The target is a YtkA-like domain-containing protein from Stappiaceae: MTGNIAKAICFVAVTPFLSAAPAFADCGDETGLLIKGDTAVLHATPPPSALEVGEPFALTLEICEAAAGMEVIRLNARMPAHGHGMNYEPELSRLDDGRYLAEGMLLHMPGEWEFVVDVRSSDQSERLTAAVDLKP

The starting nanobody, numbered sequentially along its chain as the target is: QGQLVESGGGLVQPGGSLRLSCADAGDISSNNVKAWYRQAPGKERELVARIYGKHVAKYADFVKGRFTISRDNAKSTLYLQMNSLKPEDTAMYYCARFDYSFTGPRKSYWGQGTRVTVSA

Backbone model:
């Protein structure tokens, strides 16, 4: 591990100008998906390499909006058209900055998959979903 | 067509109300965020409010409960209800949509803006 990967702050805070696009530093970077439910929103960032059938990958999850105390408790993936998905849960861990890392994701067939995230607080729970298409 | 068209701006007295609309026929993706931004003369463009999906909204601190963002997905229209308007709310107001792609860059789409003037 190189100790300089996270140079203090890697994002550029671009002030809006007459013609310049504003920096969007809130939830999510420019790559990934929003995973949404009725009240909660997460952003999922894949690794930089392309997704491939049968290749393990990791997801980084960030909570964009949620009731106070909400935590990610489960992440999985399924194929709605086939009625099944991954036969195991990836390893989910919470990072020091409050993000989550899900390791060992593996999508074994091409086609439409659905990420499924369960979040929970002391008095409510919510299931969030987002579709992703995996090419052969 | 990714053209966003704002309407509903105009001249209003302090304490008054306006409802901005943004027609966005290109809002067909389920994976996006929509927002209102504003830019006063000589100032930087700033976020006013954004909405994730149908109900999850976040507001800039200066809004202080005076504005409400909403969207009608059936009409592909984004709204900003603006109440208790102040002279410092005078600005050009822009709607925006950010489309997310799992493995590709996020795409942004902007309208041309609608002017709001509070009793200048």
């Amino acid at each position: 591990m190189t100790g300089n990967i996270a140079k203090a702050i890697c994002f550029v805070a671009v002030t809006p100008f007459l013609s310049a696009a504003p920096a969007f530093a809130d939830c999510g970077d420019e790559t990934g998906l929003l995973i949404k439910g009725d009240t909660a929103v997460l952003h999922a960032t894949p690794p930089p390499s392309a997704l491939e059938v049968g290749e393990p990958f990791a997801l980084t999850l960030e909570i964009c909006e949620a009731a106070a105390g909400m935590e990610v408790i489960r992440l999985n993936a399924r194929m709605p058209a086939h009625g099944h998905g991954m036969n195991y849960e990836p390893e989910l861990s919470r990072l020091d900055d409050g993000r989550y890392l899900a390791e060992g994701m593996l999508l074994h067939m091409p086609g439409e998959w659905e990420f499924v995230v369960d979040v929970r607080s002391s008095d409510q729970s919510e299931r969030l979903t987002a579709a992703v298409d995996l090419k052969p | 067509q990714g053209q966003l068209v704002e309407s509903g701006g105009g001249l209003v007295q302090p304490g008054g109300s306006l409802r901005l609309s943004c027609a966005d026929a290109g809002d067909i993706s389920s994976n996006n965020v929509k927002a209102w931004y504003r830019q006063a003369p000589g100032k930087e463009r700033e976020l006013v409010a954004r909405i994730y999906g149908k109900h999850v909204a976040k507001y800039a601190d200066f809004v202080k409960g005076r504005f409400t963002i909403s969207r009608d997905n059936a009409k592909s229209t984004l709204y900003l209800q603006m109440n208790s308007l102040k002279p410092e709310d005078t600005a050009m107001y822009y709607c925006a949509r950010f489309d997310y792609s799992f493995t590709g860059p996020r795409k942004s789409y902007w309208g041309q803006g609608t002017r709001v003037t509070v009793s200048a």

Every structure and outcome here is a computed prediction, and none has been confirmed by experiment.

Say we engineer F102S into the binder: is the prediction a gain, a loss or no real change in binding? A large loss. In the starting design, Phe102 of CDR3 nestles among the target's Gly32, Leu33, Pro46, Leu51, Leu59, Phe115 and Val132, and shares a backbone hydrogen bond with Gly32. With serine, the binder cannot be placed reliably on the target. A small polar side chain probably leaves this hydrophobic pocket unfilled.

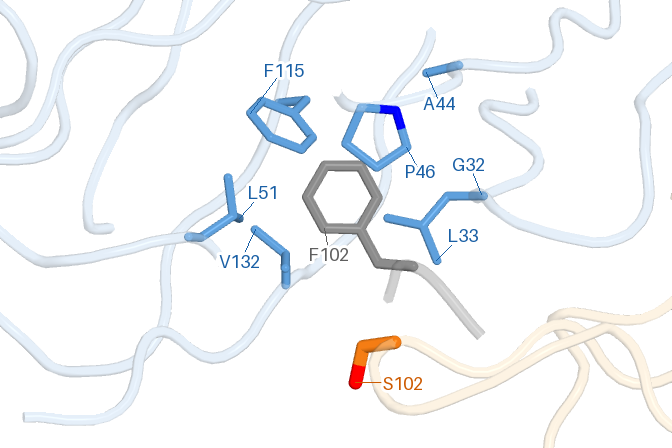
F102S laid onto the earlier pose, with the old side chain gray, the new one orange and target residues, including Leu33, Pro46, Leu51, Phe115 and Val132, blue. In every panel, a dashed line is a polar contact in that particular model; the text counts only contacts that most of the models share.

What does K58R do to the modelled strength of the complex? It weakens it. Lys58 in CDR2 rests against the target's Glu65, and arginine keeps that contact while adding a salt bridge. However, the binder's Arg50 loses its packing against target Asp26, as does the binder's Val56 against Glu65. The new charge pair may not repay the disturbance to its neighbours.

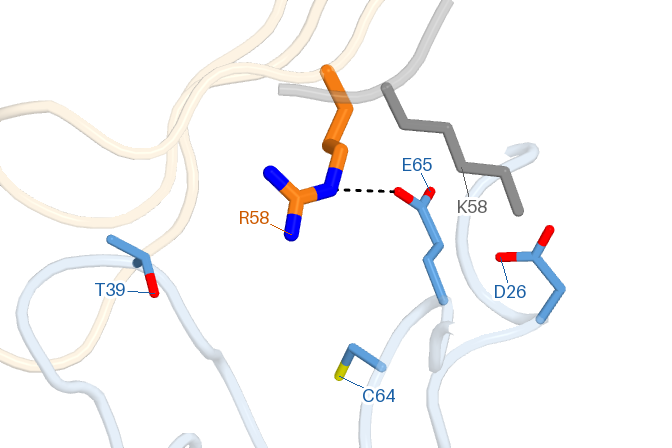
K58R with target residues Asp26, Thr39, Cys64 and Glu65.

Assume S101Y is introduced. Is binding predicted to drop? Yes, it is. Ser101 in CDR3 meets the target's Gly32 through a hydrogen bond between backbones, which tyrosine preserves without adding contacts of its own. The binder's Arg50 even gains a salt bridge to target Glu65, so the contacts do not explain the decline.

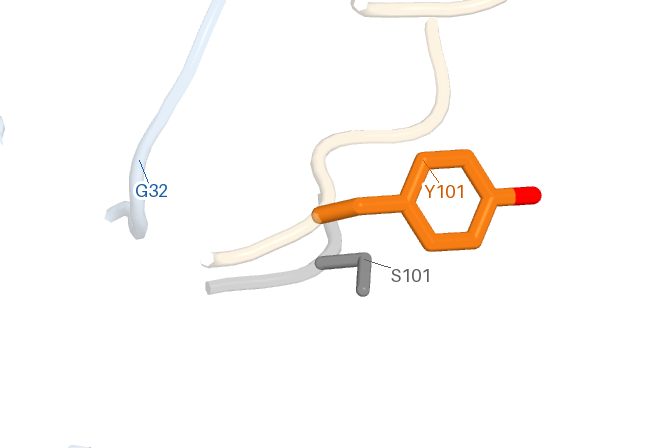
S101Y with target residue Gly32.

Is the S101G variant expected to hold onto the target as well as the running best? No, far less well. Where serine bonds to the backbone of target Gly32, glycine yields no dependable binding arrangement. Since both a larger and a smaller residue fare worse, serine may suit the local shape of the loop, with glycine leaving it too flexible.

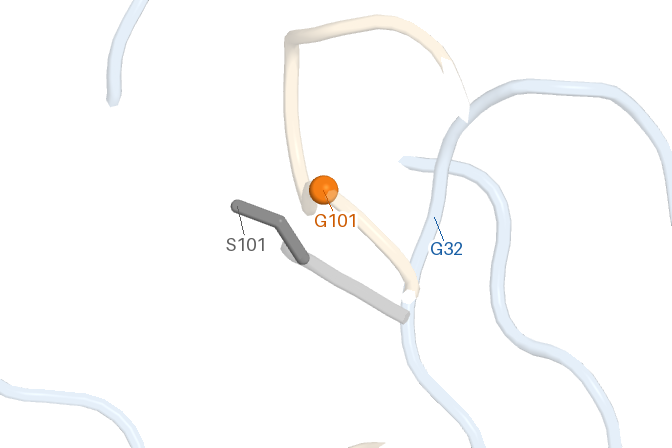
S101G with target residue Gly32.

If we introduce Y100W/R106G, should we expect the binder to improve? No, expect a steep decline. In CDR3, Tyr100 lies against the target's Gly32, Leu34 and His43, while Arg106 contacts target Phe24 and Glu30 and shares a backbone hydrogen bond with Glu30. The variant's position on the target is uncertain. Extra bulk at 100 or the missing side chain at 106 could each be responsible.

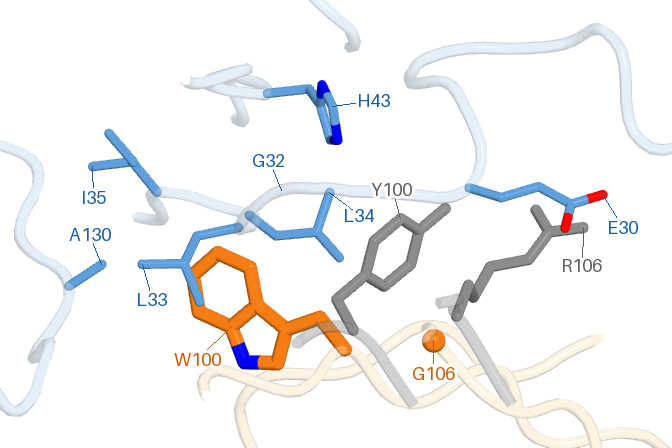
Y100W/R106G laid onto the earlier pose, with target residues including Glu30, Gly32, Leu34 and His43.

How is the computed thermodynamic favourability of binding affected by R106P? It goes down sharply. Arginine's contacts with target Phe24 and Glu30 give way to a complex too uncertain to interpret. Proline lacks both the long, positive side chain and a backbone amide hydrogen, and it restricts the loop, so it plausibly suits this acidic stretch of the target poorly.

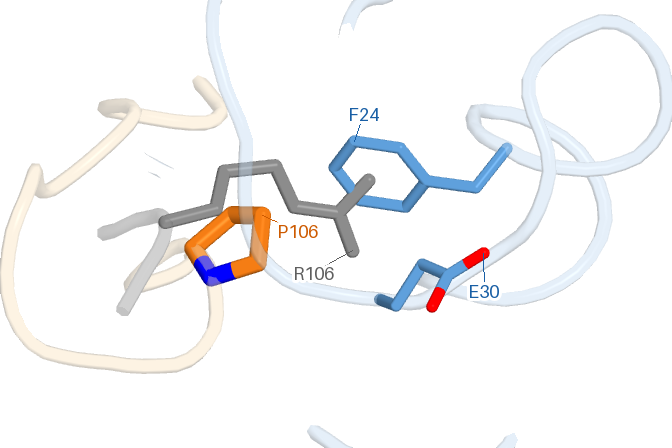
R106P with target residues Phe24 and Glu30.

Say we build N32L/Y52L into the binder: gain, loss or no real change in predicted binding? A heavy loss. Asn32 in CDR1 hydrogen-bonds through its backbone to the target's Lys36, and Tyr52 in CDR2 spreads across target Leu34, Val41, Cys64 and Glu65. No convincing complex emerges with the two leucines. Losing the broad aromatic ring may matter, but neither mutation is tested alone.

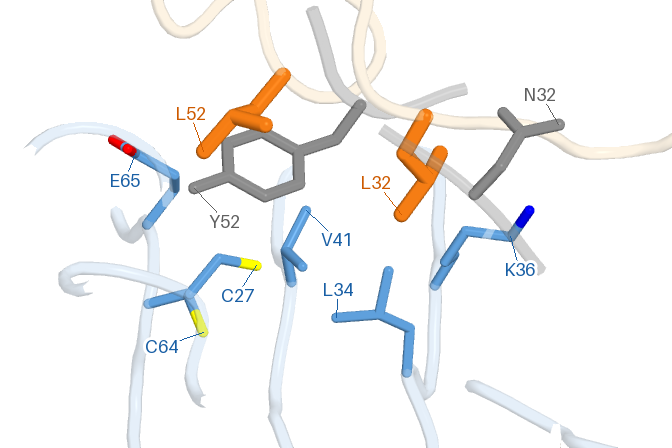
N32L/Y52L with target residues including Leu34, Lys36, Val41, Cys64 and Glu65.

What does S30K do to the predicted strength of the complex? It strengthens it. Ser30 in CDR1 makes a backbone hydrogen bond to the target's Lys36, whereas the new lysine only grazes that residue. Elsewhere, the binder's Arg106 gains a hydrogen bond to the backbone of target Asp29. The lysine's own contacts do not account for the benefit, which may be indirect. S30K is carried forward in the running best.

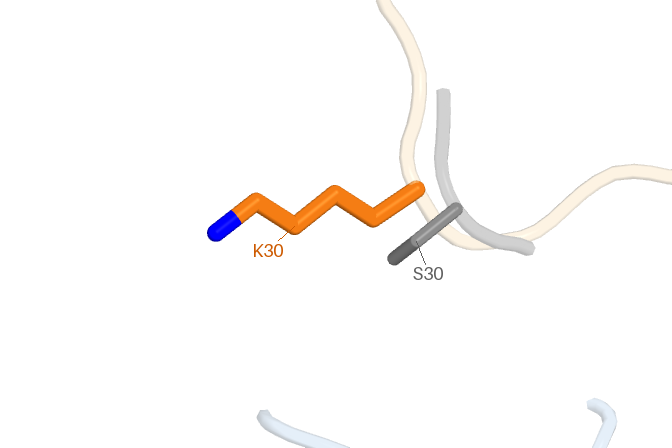
S30K, with no target residue near enough to be drawn.

Assume F98I/F102L is added. Is binding predicted to drop? Yes, and by a lot. In CDR3, Phe98 leans on the target's Phe24, and Phe102 occupies the hydrophobic pocket. Both replacements are still hydrophobic, yet the variant has no trustworthy placement. This suggests that size or shape matters at one or both positions.

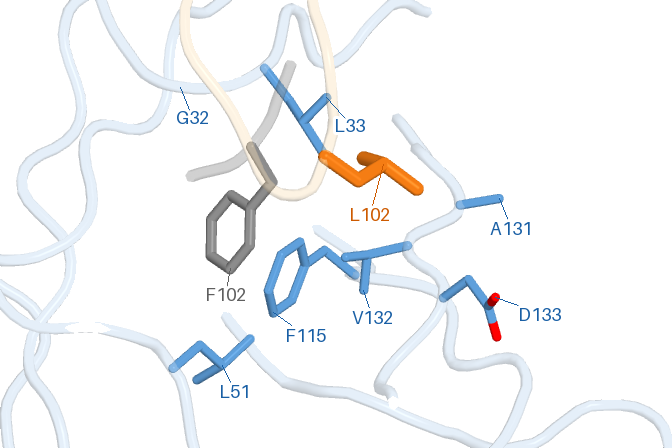
F102L from this variant, laid onto the earlier pose, with target residues including Leu33, Leu51, Phe115 and Val132.

Does the G53T/G104A variant, as modelled, still hold onto the target as well as before? Yes, and even better. Gly53 in CDR2 has no consistent contact, while threonine reaches the target's Lys36. In CDR3, Gly104 skims target Glu30, Thr31 and Gly32, and alanine skims only the first two.

The gain comes even though the binder's Arg71 now sits near the like charge of target Lys36. New packing or stiffer loops could explain it, and the credit cannot be divided. Both mutations join S30K in the running best.

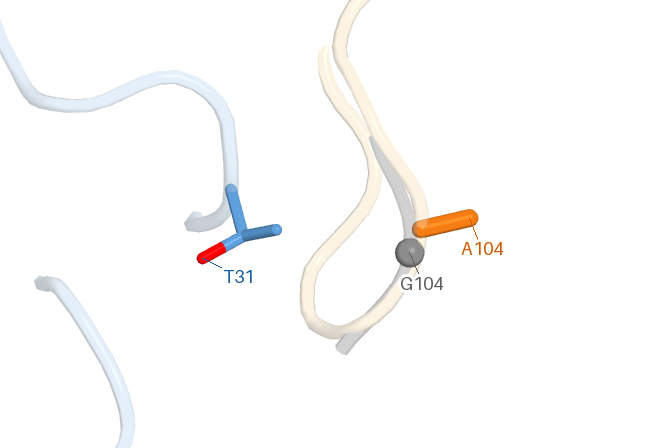
G104A from this variant, with target residue Thr31.

If we introduce F102N, should we expect an improvement? No, expect a severe decline. Phe102 still fills the target pocket around Leu33, Leu51 and Phe115 in the running best, but with asparagine the binder finds no well-defined position. As with serine, a smaller polar group seems a poor match for these nonpolar walls.

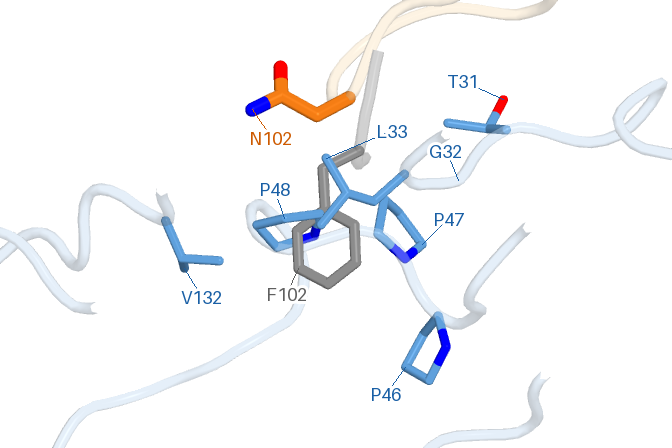
F102N with target residues including Gly32, Leu33, Pro46 and Val132.

How does N32P affect the predicted favourability of binding? It falls a long way. Asn32's backbone hydrogen bond to the target's Lys36 is reduced to a faint touch by proline. Next door, the binder's Asn31 picks up a backbone bond to Lys36, but loses its packing against target Leu33 and Leu34 and its hydrogen bond to the Leu34 backbone. Proline probably bends CDR1 out of its fit along this strand.

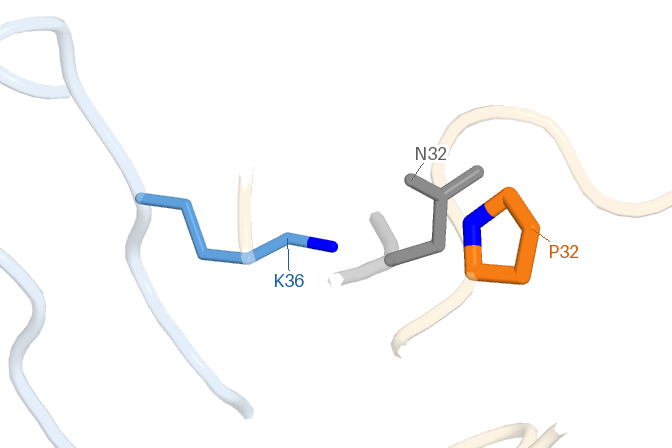
N32P with target residue Lys36.

Say we engineer in F98Y/F102T: does computed binding show a gain, a loss or no real change? A large loss. The variant adds a hydroxyl to the ring facing target Phe24 and replaces the pocket-filling ring with a small polar side chain. Its new contacts cannot be established. The outcome agrees with the other replacements of Phe102, although Tyr98 may contribute.

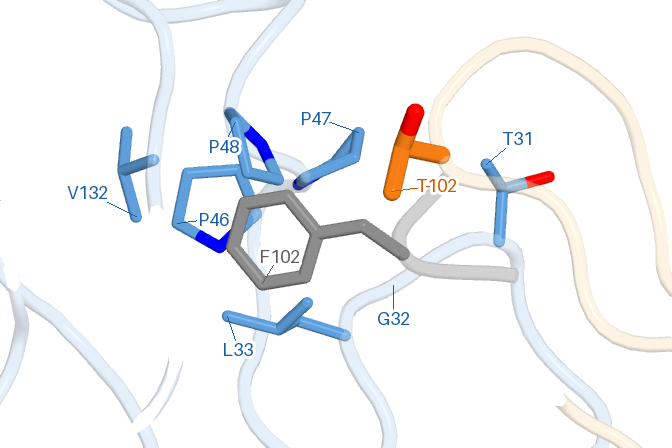
F102T from this variant, with target residues including Gly32, Leu33, Pro46 and Val132.

What does F98L do to the modelled strength of the complex? It strengthens it. Leucine keeps phenylalanine's contact with the target's Phe24. The binder's Val33 and Ala35 now meet that ring too, and its Tyr52 settles against target Asp26, although framework Tyr37 loses a hydrogen bond to the Phe24 backbone. A smaller side chain may let Phe24 sit more snugly against the binder. F98L is kept in the running best.

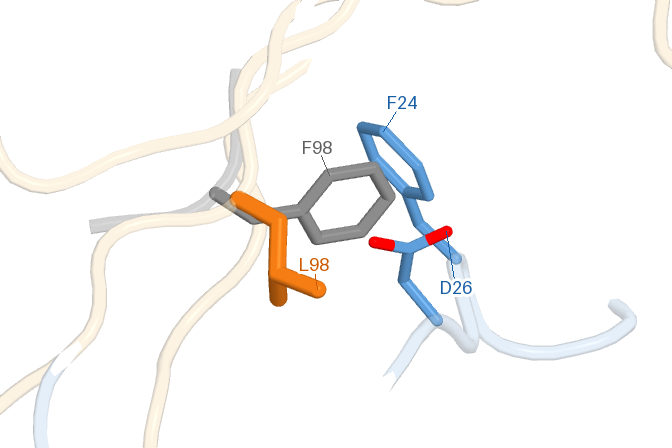
F98L with target residues Phe24 and Asp26.

Assume H55N/S108L is introduced. Is binding predicted to drop? Yes, steeply. His55 in CDR2 touches the target's Asp38, and Ser108 in CDR3 borders target Phe24. The variant cannot be positioned with confidence. Leucine might crowd Phe24, or asparagine might be a poorer partner for Asp38, but the two effects cannot be separated.

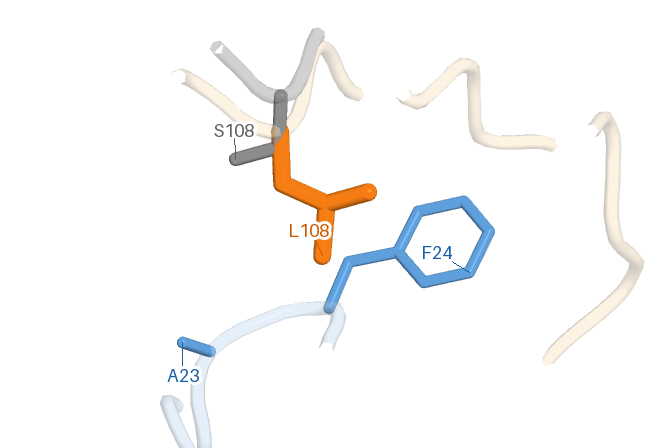
S108L from this variant, laid onto the earlier pose, with target residues Ala23 and Phe24.

Is the A96V/L98I variant predicted to hold on as well as the running best? No, it holds on less well. Ala96 and Leu98 in CDR3 both contact the target's Phe24, whereas Val96 has no stable contact and Ile98 merely brushes target Asp26. The binder's Val33 and Ala35 also lose Phe24, and its Lys30 loses a backbone hydrogen bond to target Lys36 that is present in the running best. Together, two side chains branched close to the backbone may leave too little room for the Phe24 ring.

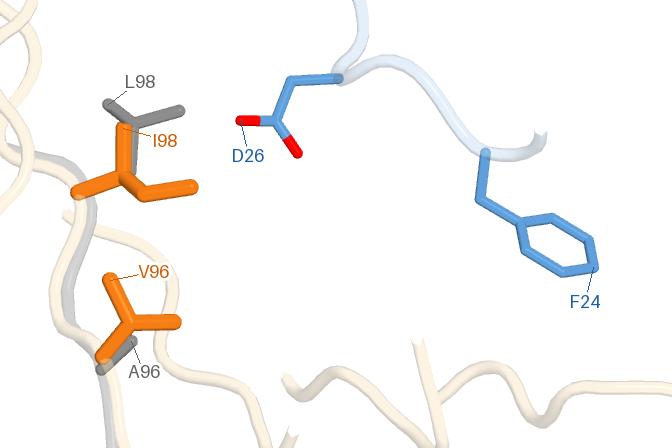
A96V/L98I with target residues Phe24 and Asp26.

The best design overall carries S30K/G53T/F98L/G104A, ranks far above the start and has a confidently predicted interface: QGQLVESGGGLVQPGGSLRLSCADAGDISKNNVKAWYRQAPGKERELVARIYTKHVAKYADFVKGRFTISRDNAKSTLYLQMNSLKPEDTAMYYCARLDYSFTAPRKSYWGQGTRVTVSA

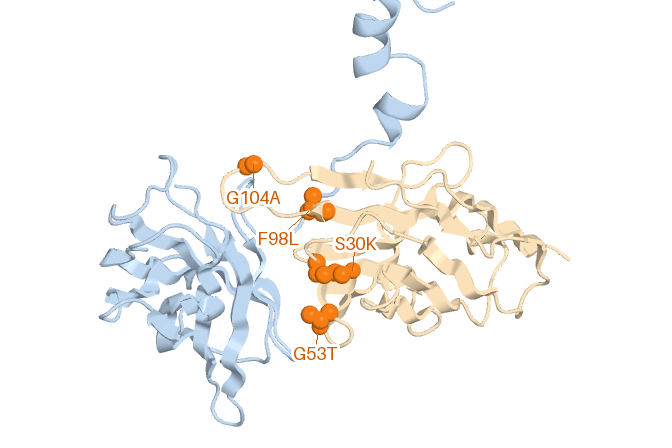
The whole final complex, with the target pale blue, the binder pale orange and the side chains that differ from the start as orange spheres.

Against this target, the predictions favor a binder with two hydrophobic anchors. One is its own Phe102, seated among the target's Leu33, Pro46, Leu51, Leu59, Phe115 and Val132. The other is a cradle for the target's Phe24, formed by the binder's Val33, Ala35, Tyr37, Ala96, Leu98, Ser108 and Trp110. Here leucine is preferred to phenylalanine at 98, and small residues at 96 and 108 look safest, though those two are changed only alongside other mutations.

Around these anchors, the favored design bonds to the target strand at Leu34 and Lys36 through binder positions 30 to 32, and to target Gly32 through the backbones of Ser101 and Phe102. Its Tyr52 and Tyr100 supply broad aromatic packing, while its Arg50 and Arg106 pair with the target's acidic Asp26, Glu65 and Glu30. The binder also ranks higher with Lys30, and with Thr53 and Ala104 together.

The predictions argue against small polar residues at binder position 102, proline at 32 or 106, glycine or tyrosine at 101, and arginine at 58, where an extra salt bridge comes with lost packing nearby.